# Nanobody edits at the interface with a Bacteriovorax cyclic nucleotide-binding domain protein

Target, a cyclic nucleotide-binding domain protein from Bacteriovorax sp. Seq25_V: MTFDIEDNTLHQLRERGEHITYTATSNLFYEGQIPVVAYLVISGNIHLTKNKKIKKTIGSGCLLGVKELLNNQPVNYSAVIMPGSDICFLSRSDFNEIIENEDDLSDKISQLLAI

Starting nanobody, numbered sequentially along the chain: QVQLVESGGGLVQAGGSLRLSCAVSGRTSSIYALGWFRQAPGKEREFVATITASGGSTLYADSVKGRFTISRDTAKNMVFLQMNSLKIEDTALYYCAVDDIAVGKLQESEGFYDYWGQGTQVTVSS

A model of the two together, with the target as the first chain:
Amino acid sequence: MTFDIEDNTLHQLRERGEHITYTATSNLFYEGQIPVVAYLVISGNIHLTKNKKIKKTIGSGCLLGVKELLNNQPVNYSAVIMPGSDICFLSRSDFNEIIENEDDLSDKISQLLAI
Amino acid sequence: QVQLVESGGGLVQAGGSLRLSCAVSGRTSSIYALGWFRQAPGKEREFVATITASGGSTLYADSVKGRFTISRDTAKNMVFLQMNSLKIEDTALYYCAVDDIAVGKLQESEGFYDYWGQGTQVTVSS
Repeated sequence: MTFDIEDNTLHQLRERGEHITYTATSNLFYEGQIPVVAYLVISGNIHLTKNKKIKKTIGSGCLLGVKELLNNQPVNYSAVIMPGSDICFLSRSDFNEIIENEDDLSDKISQLLAI
Repeated sequence: QVQLVESGGGLVQAGGSLRLSCAVSGRTSSIYALGWFRQAPGKEREFVATITASGGSTLYADSVKGRFTISRDTAKNMVFLQMNSLKIEDTALYYCAVDDIAVGKLQESEGFYDYWGQGTQVTVSS
């Protein structure tokens, strides 16, 4: 069975986070950094690199840095956001509230991210 | 680092079945997804199937949907590929691979998979 982030789950996360539109190429984070926020890609393009080589372009419905944020661990990839992209970012506090108070959403996020 | 060892390949008649196994060891806590890819002689390696480390989500190539099933045994650190209704065109070297980048989406592109086994040969005869 193929599984992507559900529209309802994506919608609920979007309602909790702060939205930013990037108008220029920007580094969201570098490999080795411990994230202080996670990023939900609403629309646009993000380039992920590992070992200083471009590996992948990802788009809407992807979550970046959640596992590392929650476990206080460094990311093993860098992320560069392309202009015209919309990002919703969520704090550790936002995720801690979800995990502790919203069992259904917390379970779906854990399953989706295999955490 | 993660080490992967495939087994279960062999010679099978068209219409038959095989089950491939992949033993996973090393830093298994960093795994997001485990996948199977295959490479026929003279062709580029292609995606077959992938599964999240938890076993909660799967994704299949169109060419194998309904015939192949990927599954996970987390207690034994194993991933399996059950291959039914095998066709001659399924003949290939099959690789197990690991994606350790958790972006909430299973990936078909081999570029996301940084750890690979050495492969196990599957040969389908008429």

All structures and binding effects described here are computed, not measured.

## CDR3 and the target's strands

Round 1. The L59Y, V103I, G111W mutant is predicted to bind more avidly than the starting design. In CDR3, W111 replaces a glycine that had no stable contact, lies against target L48, T49, K50, K53 and K56, and hydrogen bonds to K53 and I54. I103 retains the valine's contacts with target I58, C62 and L64 and its backbone hydrogen bond to L63. In CDR2, Y59 rests on target M1, whereas leucine met T2. The new tryptophan surface plausibly helps, although no edit is isolated. This mutant becomes the current lead.

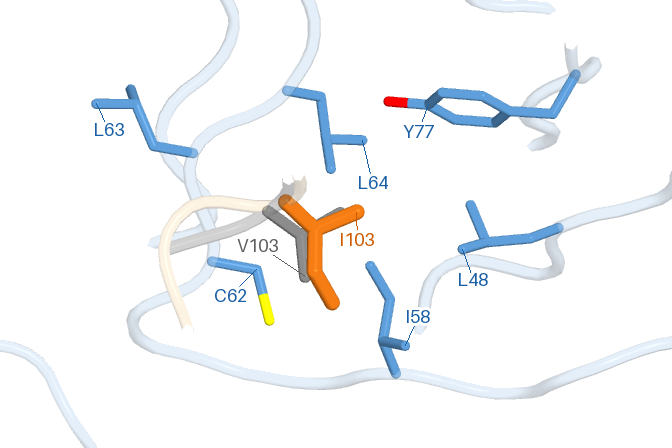
V103I beside target I58, C62, L63 and L64, with the old side chain in gray, the new one in orange and target residues in blue. These views use one predicted model apiece and draw its polar contacts as dashes; the text follows the consensus of the predictions, so the two can differ.

Round 2. Introduced together, S30E and S109E are a predicted improvement for binding. In CDR3, E109 turns the serine's hydrogen bond to target K56 into a salt bridge, a reasonable fit for this lysine-rich stretch. In CDR1, E30 only grazes target K67, as serine did. Binder D100 regains a salt bridge to target K50 that was lost in round 1, while binder W111 loses contact with T49 and K50. Both edits are carried forward.

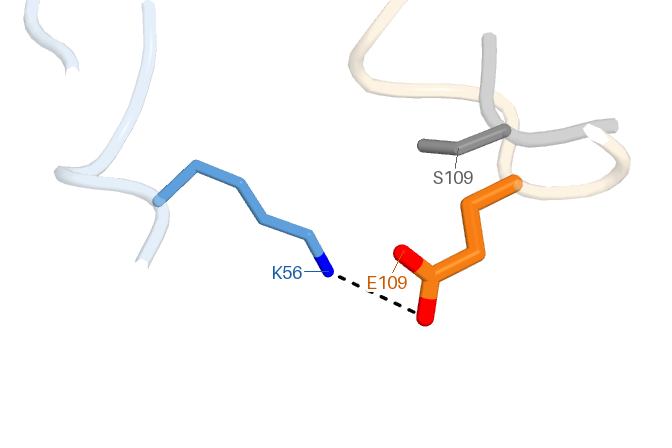
S109E beside target K56.

Round 3. The short version for G104S with K105E: much worse predicted binding. The complex cannot be placed reliably. In the current lead, binder G104 skirts target F3, I5 and L63, while its CDR3 neighbor K105 lies on G61 and C62 and hydrogen bonds to the S60 backbone. Serine may crowd a close approach, and glutamate would bring negative charge near target D4.

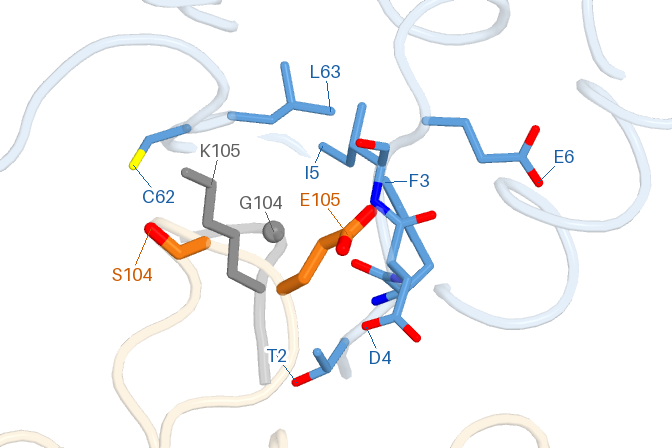
G104S and K105E near target F3, D4, C62 and L63, with the variant overlaid on the earlier design's pose.

Round 4. Combining T28Q, L106F and W111K greatly decreases the predicted affinity. No dependable binding geometry emerges. Binder T28 in CDR1 had no lasting contact, and L106 in CDR3 only brushed target T2 and D4. Binder W111, however, covered target L48, K53 and K56, so removing its ring and placing a positive charge among lysines is the most obvious suspect.

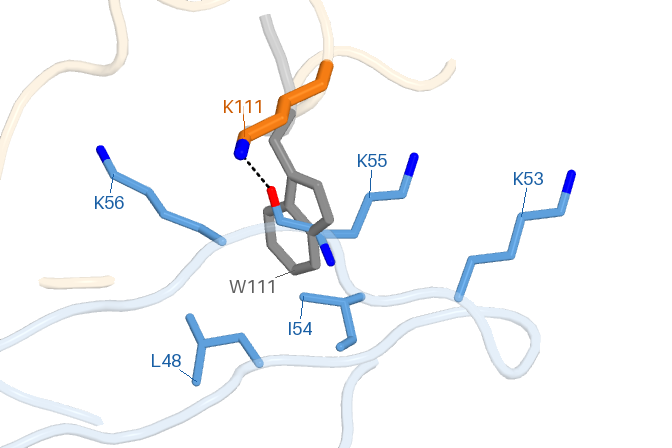
W111K beside target L48, K53, I54 and K56.

## CDR2, CDR3 and the target's helices

Round 5. Flagging T52L with D100T: predicted to be tighter than the current lead. In CDR2, L52 reaches target Q111, in a helix, where threonine made no stable contact. In CDR3, T100 keeps a hydrogen bond to target N76 but gives up the aspartate's backbone bond to N76 and its salt bridge to K50. Binder S54, S57 and A102 gain contacts with target Q111, F3 and K67, respectively. The added packing may outweigh the lost charge pair. Both edits join the current lead.

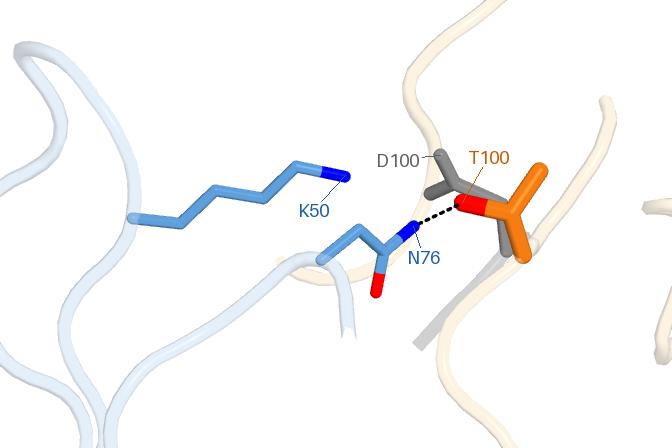
D100T beside target K50 and N76.

Round 6. Applied together, Y32R, A102L and G104T are predicted to be strongly detrimental to binding. The binder's position becomes uncertain. Binder A102 sat against target K67, G104 skimmed F3, I5, L63 and L112, and Y32 in CDR1 grazed L112. Enlarging two small CDR3 residues may keep the loop from seating, and arginine adds positive charge near target K67.

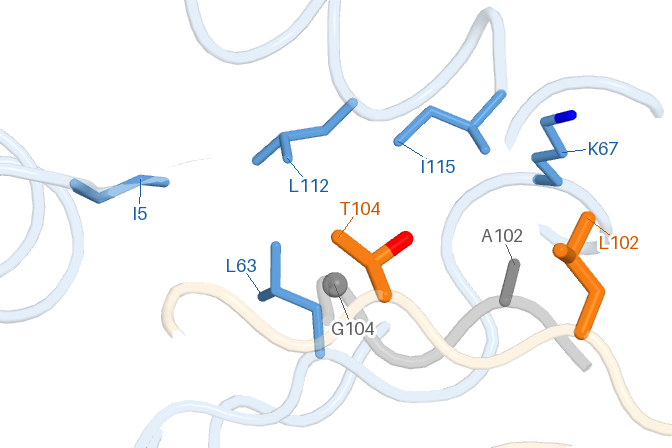
A102L and G104T near target I5, L63, K67 and L112.

Round 7. The A102T, L106S mutant is expected to bind far less avidly than the current lead. It has no well-defined modelled complex. Threonine puts a branched side chain where binder A102 met target K67, and serine removes the nonpolar contact that binder L106 now makes with target F3. Either could be responsible.

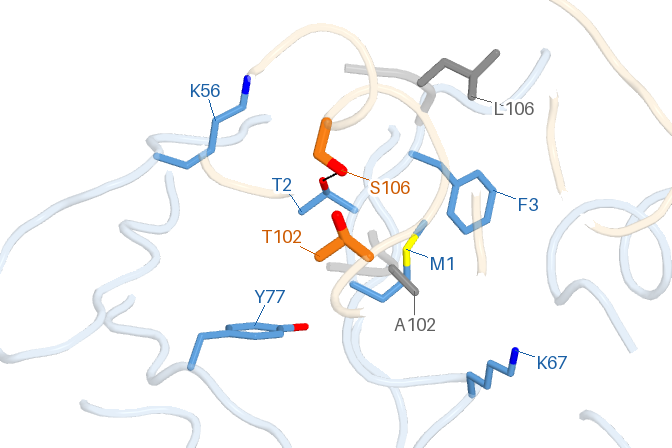
A102T and L106S near target F3 and K67.

Round 8. Y32Q with E108H is a large predicted setback for binding. Binder Q32 grazes target L112, as tyrosine did, and also K67. In CDR3, H108 loses the glutamate's marginal contact with target T2. These small differences do not explain the result.

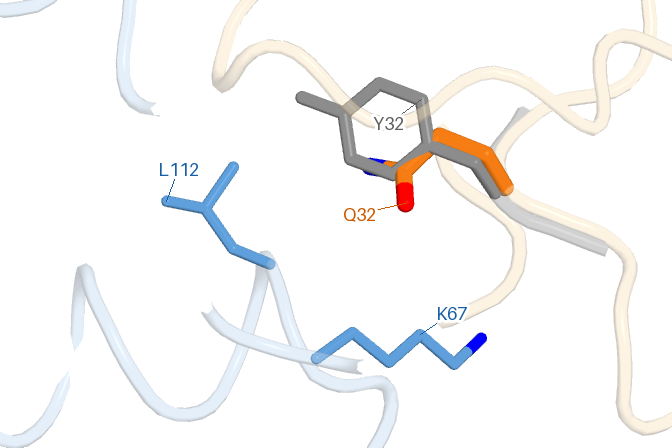
Y32Q beside target K67 and L112.

Round 9. The short version for L52F, T100K and E109R: binding is predicted to be much weaker. No arrangement of the two chains is convincing. Binder E109 paired with target K56, and T100 bonded to N76 near K50, so both new positive charges may be repelled. Phenylalanine may also fit poorly where binder L52 met target Q111.

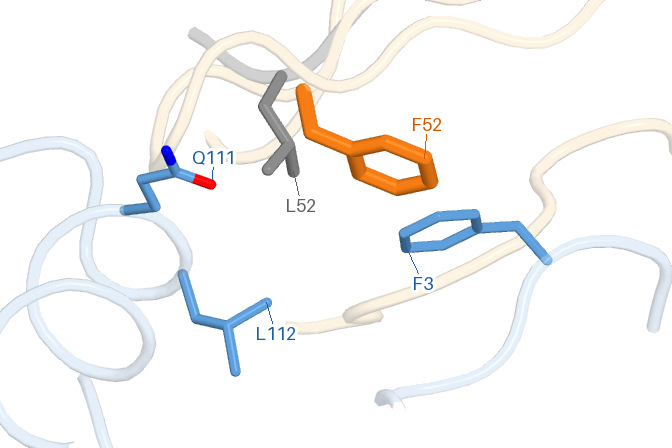
L52F near target F3, Q111 and L112, with the variant superimposed on the earlier design's pose.

## The hydrophobic patch and its CDR2 flank

Round 10. Within the binder, I103L with E109Y sharply decreases the computed affinity. L103 keeps target I58, L64 and the backbone bond to L63, but trades C62 for Y77. Y109 rests against target K56 without the salt bridge. Binder S29 loses its hydrogen bond to target K67, and binder S54 releases target Q111. Both the altered side-chain shape and the lost charge could matter.

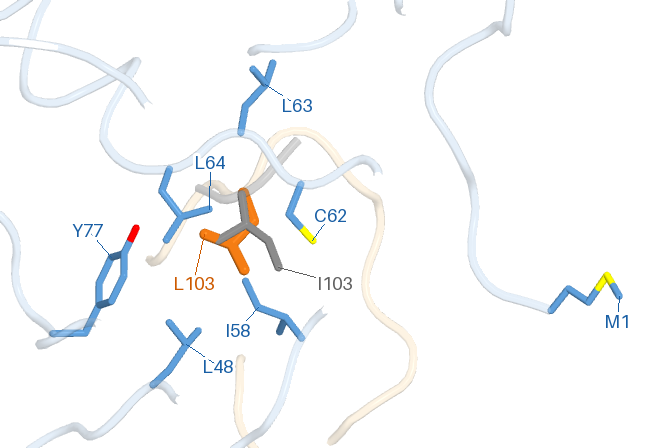
I103L beside target I58, C62, L63, L64 and Y77.

Round 11. Flagging Y59H, I101L and I103T: expected to be much looser than the current lead. Binder H59 keeps the contact with target T2 and adds a hydrogen bond to the M1 backbone, and L101 still meets target Y77. T103 preserves the backbone bond to target L63 but loses I58, C62 and L64, suggesting that this patch needs a nonpolar side chain as well. Binder S29 and A102 also release target K67, and binder L52 releases Q111.

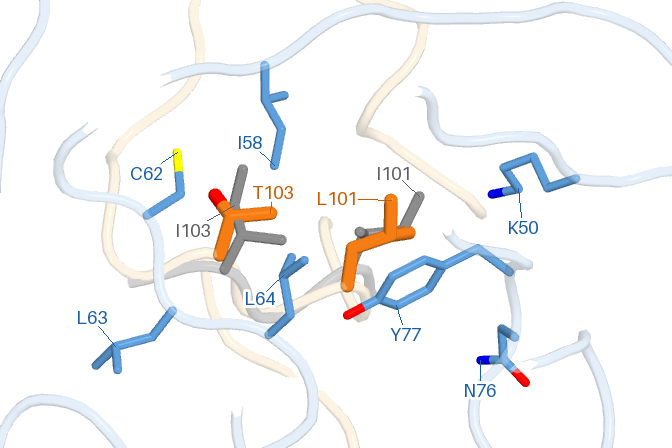
I101L and I103T near target I58, C62, L64 and Y77.

Round 12. Applied to CDR2, A53P with S54A is predicted to be highly unfavorable for binding. The modelled placement is unreliable. Binder S54 lay against target Q111 and A114 and hydrogen bonded to the Q111 backbone, while binder A53 only brushed A114. Alanine lacks the serine hydroxyl, and proline may reshape the loop.

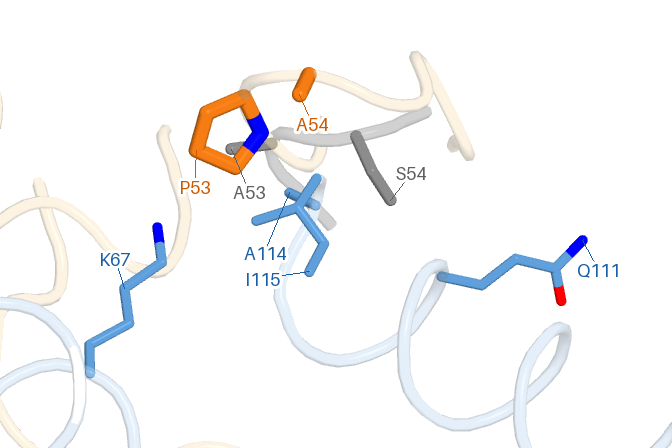
A53P and S54A near target Q111 and A114.

Round 13. The L52I, L106V mutant is expected to bind far less avidly than the current lead. Its orientation on the target is unresolved. The two binder leucines met target Q111 and F3, respectively. Both replacements remain nonpolar but branch closer to the backbone, which may change their reach or the shape of their loops.

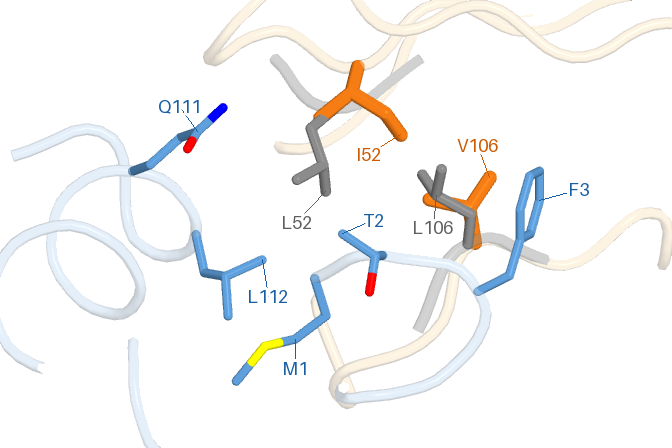
L52I and L106V near target F3, Q111 and L112.

## Contacts near the target's two termini

Round 14. Introduced together, Y32N, G104D and E110G are a major predicted setback for binding. No trustworthy complex is obtained. Binder Y32 and E110 only skimmed target L112 and K53, respectively. Aspartate at binder position 104 would push a charge toward nonpolar target I5, L63 and L112. Serine and threonine here also accompanied large losses, so the site may simply lack room.

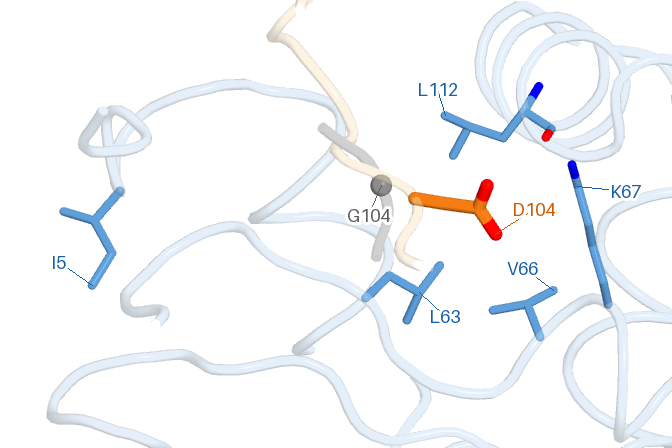
G104D near target I5, L63, K67 and L112.

Round 15. The short version for K105I with D114L: far poorer predicted binding. In the current lead, binder K105 lies along target F3, D4, G61 and C62, forming a salt bridge with D4 and a hydrogen bond to the S60 backbone. I105 keeps F3 and C62 and adds M1, but makes neither polar interaction. Also in CDR3, D114 formed salt bridges with target K50 and K53, whereas L114 merely grazes K50 and N76. Lost charge pairing on both sides is a plausible cause.

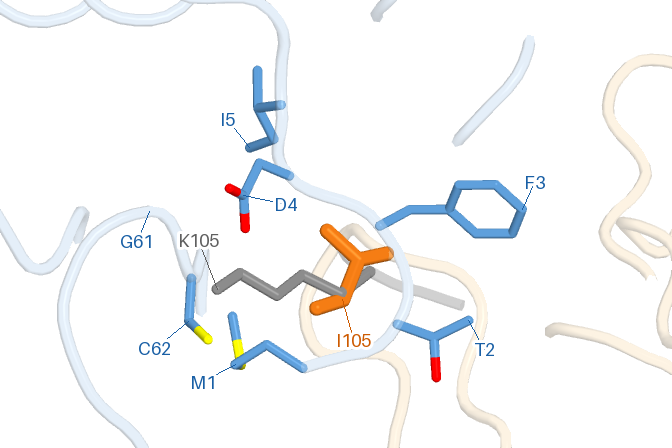
K105I beside target M1, F3, D4 and C62.

Round 16. Combining K105F and E108T markedly decreases the predicted affinity. The binder shifts on the target, and F105 only skims target F3, D4, Q111 and L112, without the lysine's polar interactions. Binder T108 grazes target M1 instead of T2. Binder S29 and S54 lose their hydrogen bonds to target K67 and Q111. The shift suggests that lysine helps to position CDR3.

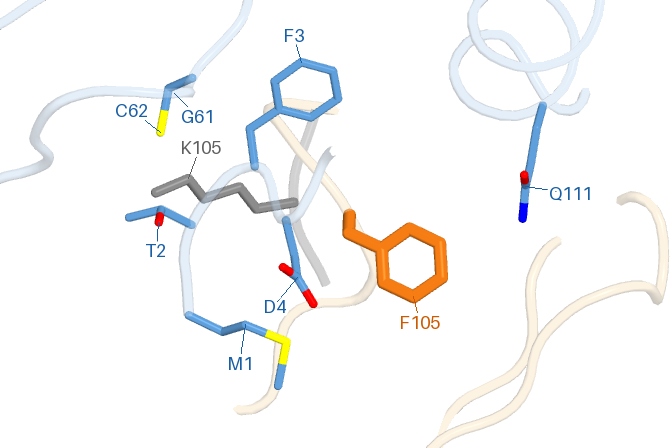
K105F near target F3, D4, C62 and Q111.

Round 17. Flagging Y32F with L52I: predicted to be far looser than the current lead. Binder F32 makes fuller contact with target L112 than tyrosine did, and binder W111 gains target K55. However, I52 only grazes target Q111, and binder S29 loses its bond to K67. Reduced packing at position 52 would fit round 13, but these modest changes do not clearly account for so large a loss.

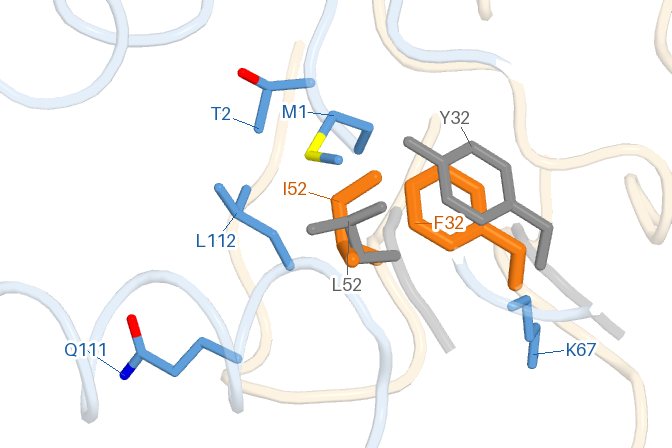
Y32F and L52I near target K67, Q111 and L112.

## What the predictions favor

The best design is the round 5 lead, carrying S30E, T52L, L59Y, D100T, V103I, S109E and G111W. It is predicted to bind far better than the start, with a confidently modelled interface.

Final sequence: QVQLVESGGGLVQAGGSLRLSCAVSGRTSEIYALGWFRQAPGKEREFVATILASGGSTYYADSVKGRFTISRDTAKNMVFLQMNSLKIEDTALYYCAVDTIAIGKLQEEEWFYDYWGQGTQVTVSS

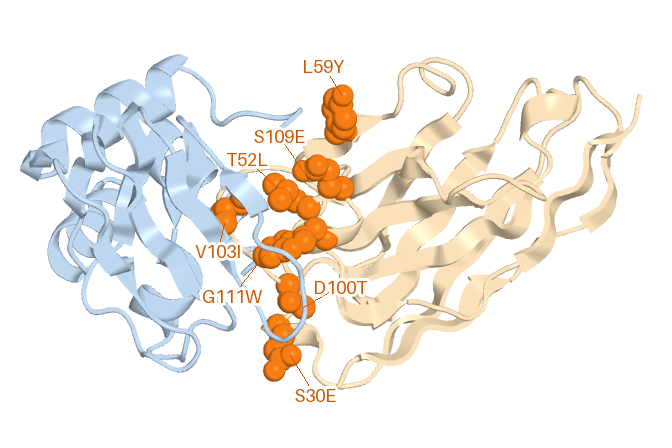
The whole final complex, with the target in pale blue, the binder in pale orange and side chains that differ from the start as orange spheres.

Because every round combines edits, preferences at single positions are inferences. The predictions favor an interface carried by CDR3. At its center, binder I103 covers target I58, C62 and L64 while bonding to the L63 backbone, flanked by small A102 and G104. Binder I101 and L106 supply nonpolar contacts to target Y77 and F3, and T100 offers a hydrogen bond to N76.

The target's lysine-rich stretch appears to suit a large aromatic residue, binder W111, together with acidic ones: binder E109 for target K56, and binder D114 for K50 and K53. Target D4 calls for the opposite charge, supplied by binder K105. In CDR2, the predictions favor leucine at 52 and serine at 54 against target Q111.

The changes to avoid, by these predictions, are larger residues at binder positions 102 and 104, a polar residue at 103, positive charges facing the target's lysines, and loss of the charge pairs at 105, 109 and 114. Even conservative swaps among leucine, isoleucine and valine, or replacement of the lightly engaged binder Y32, deserve caution.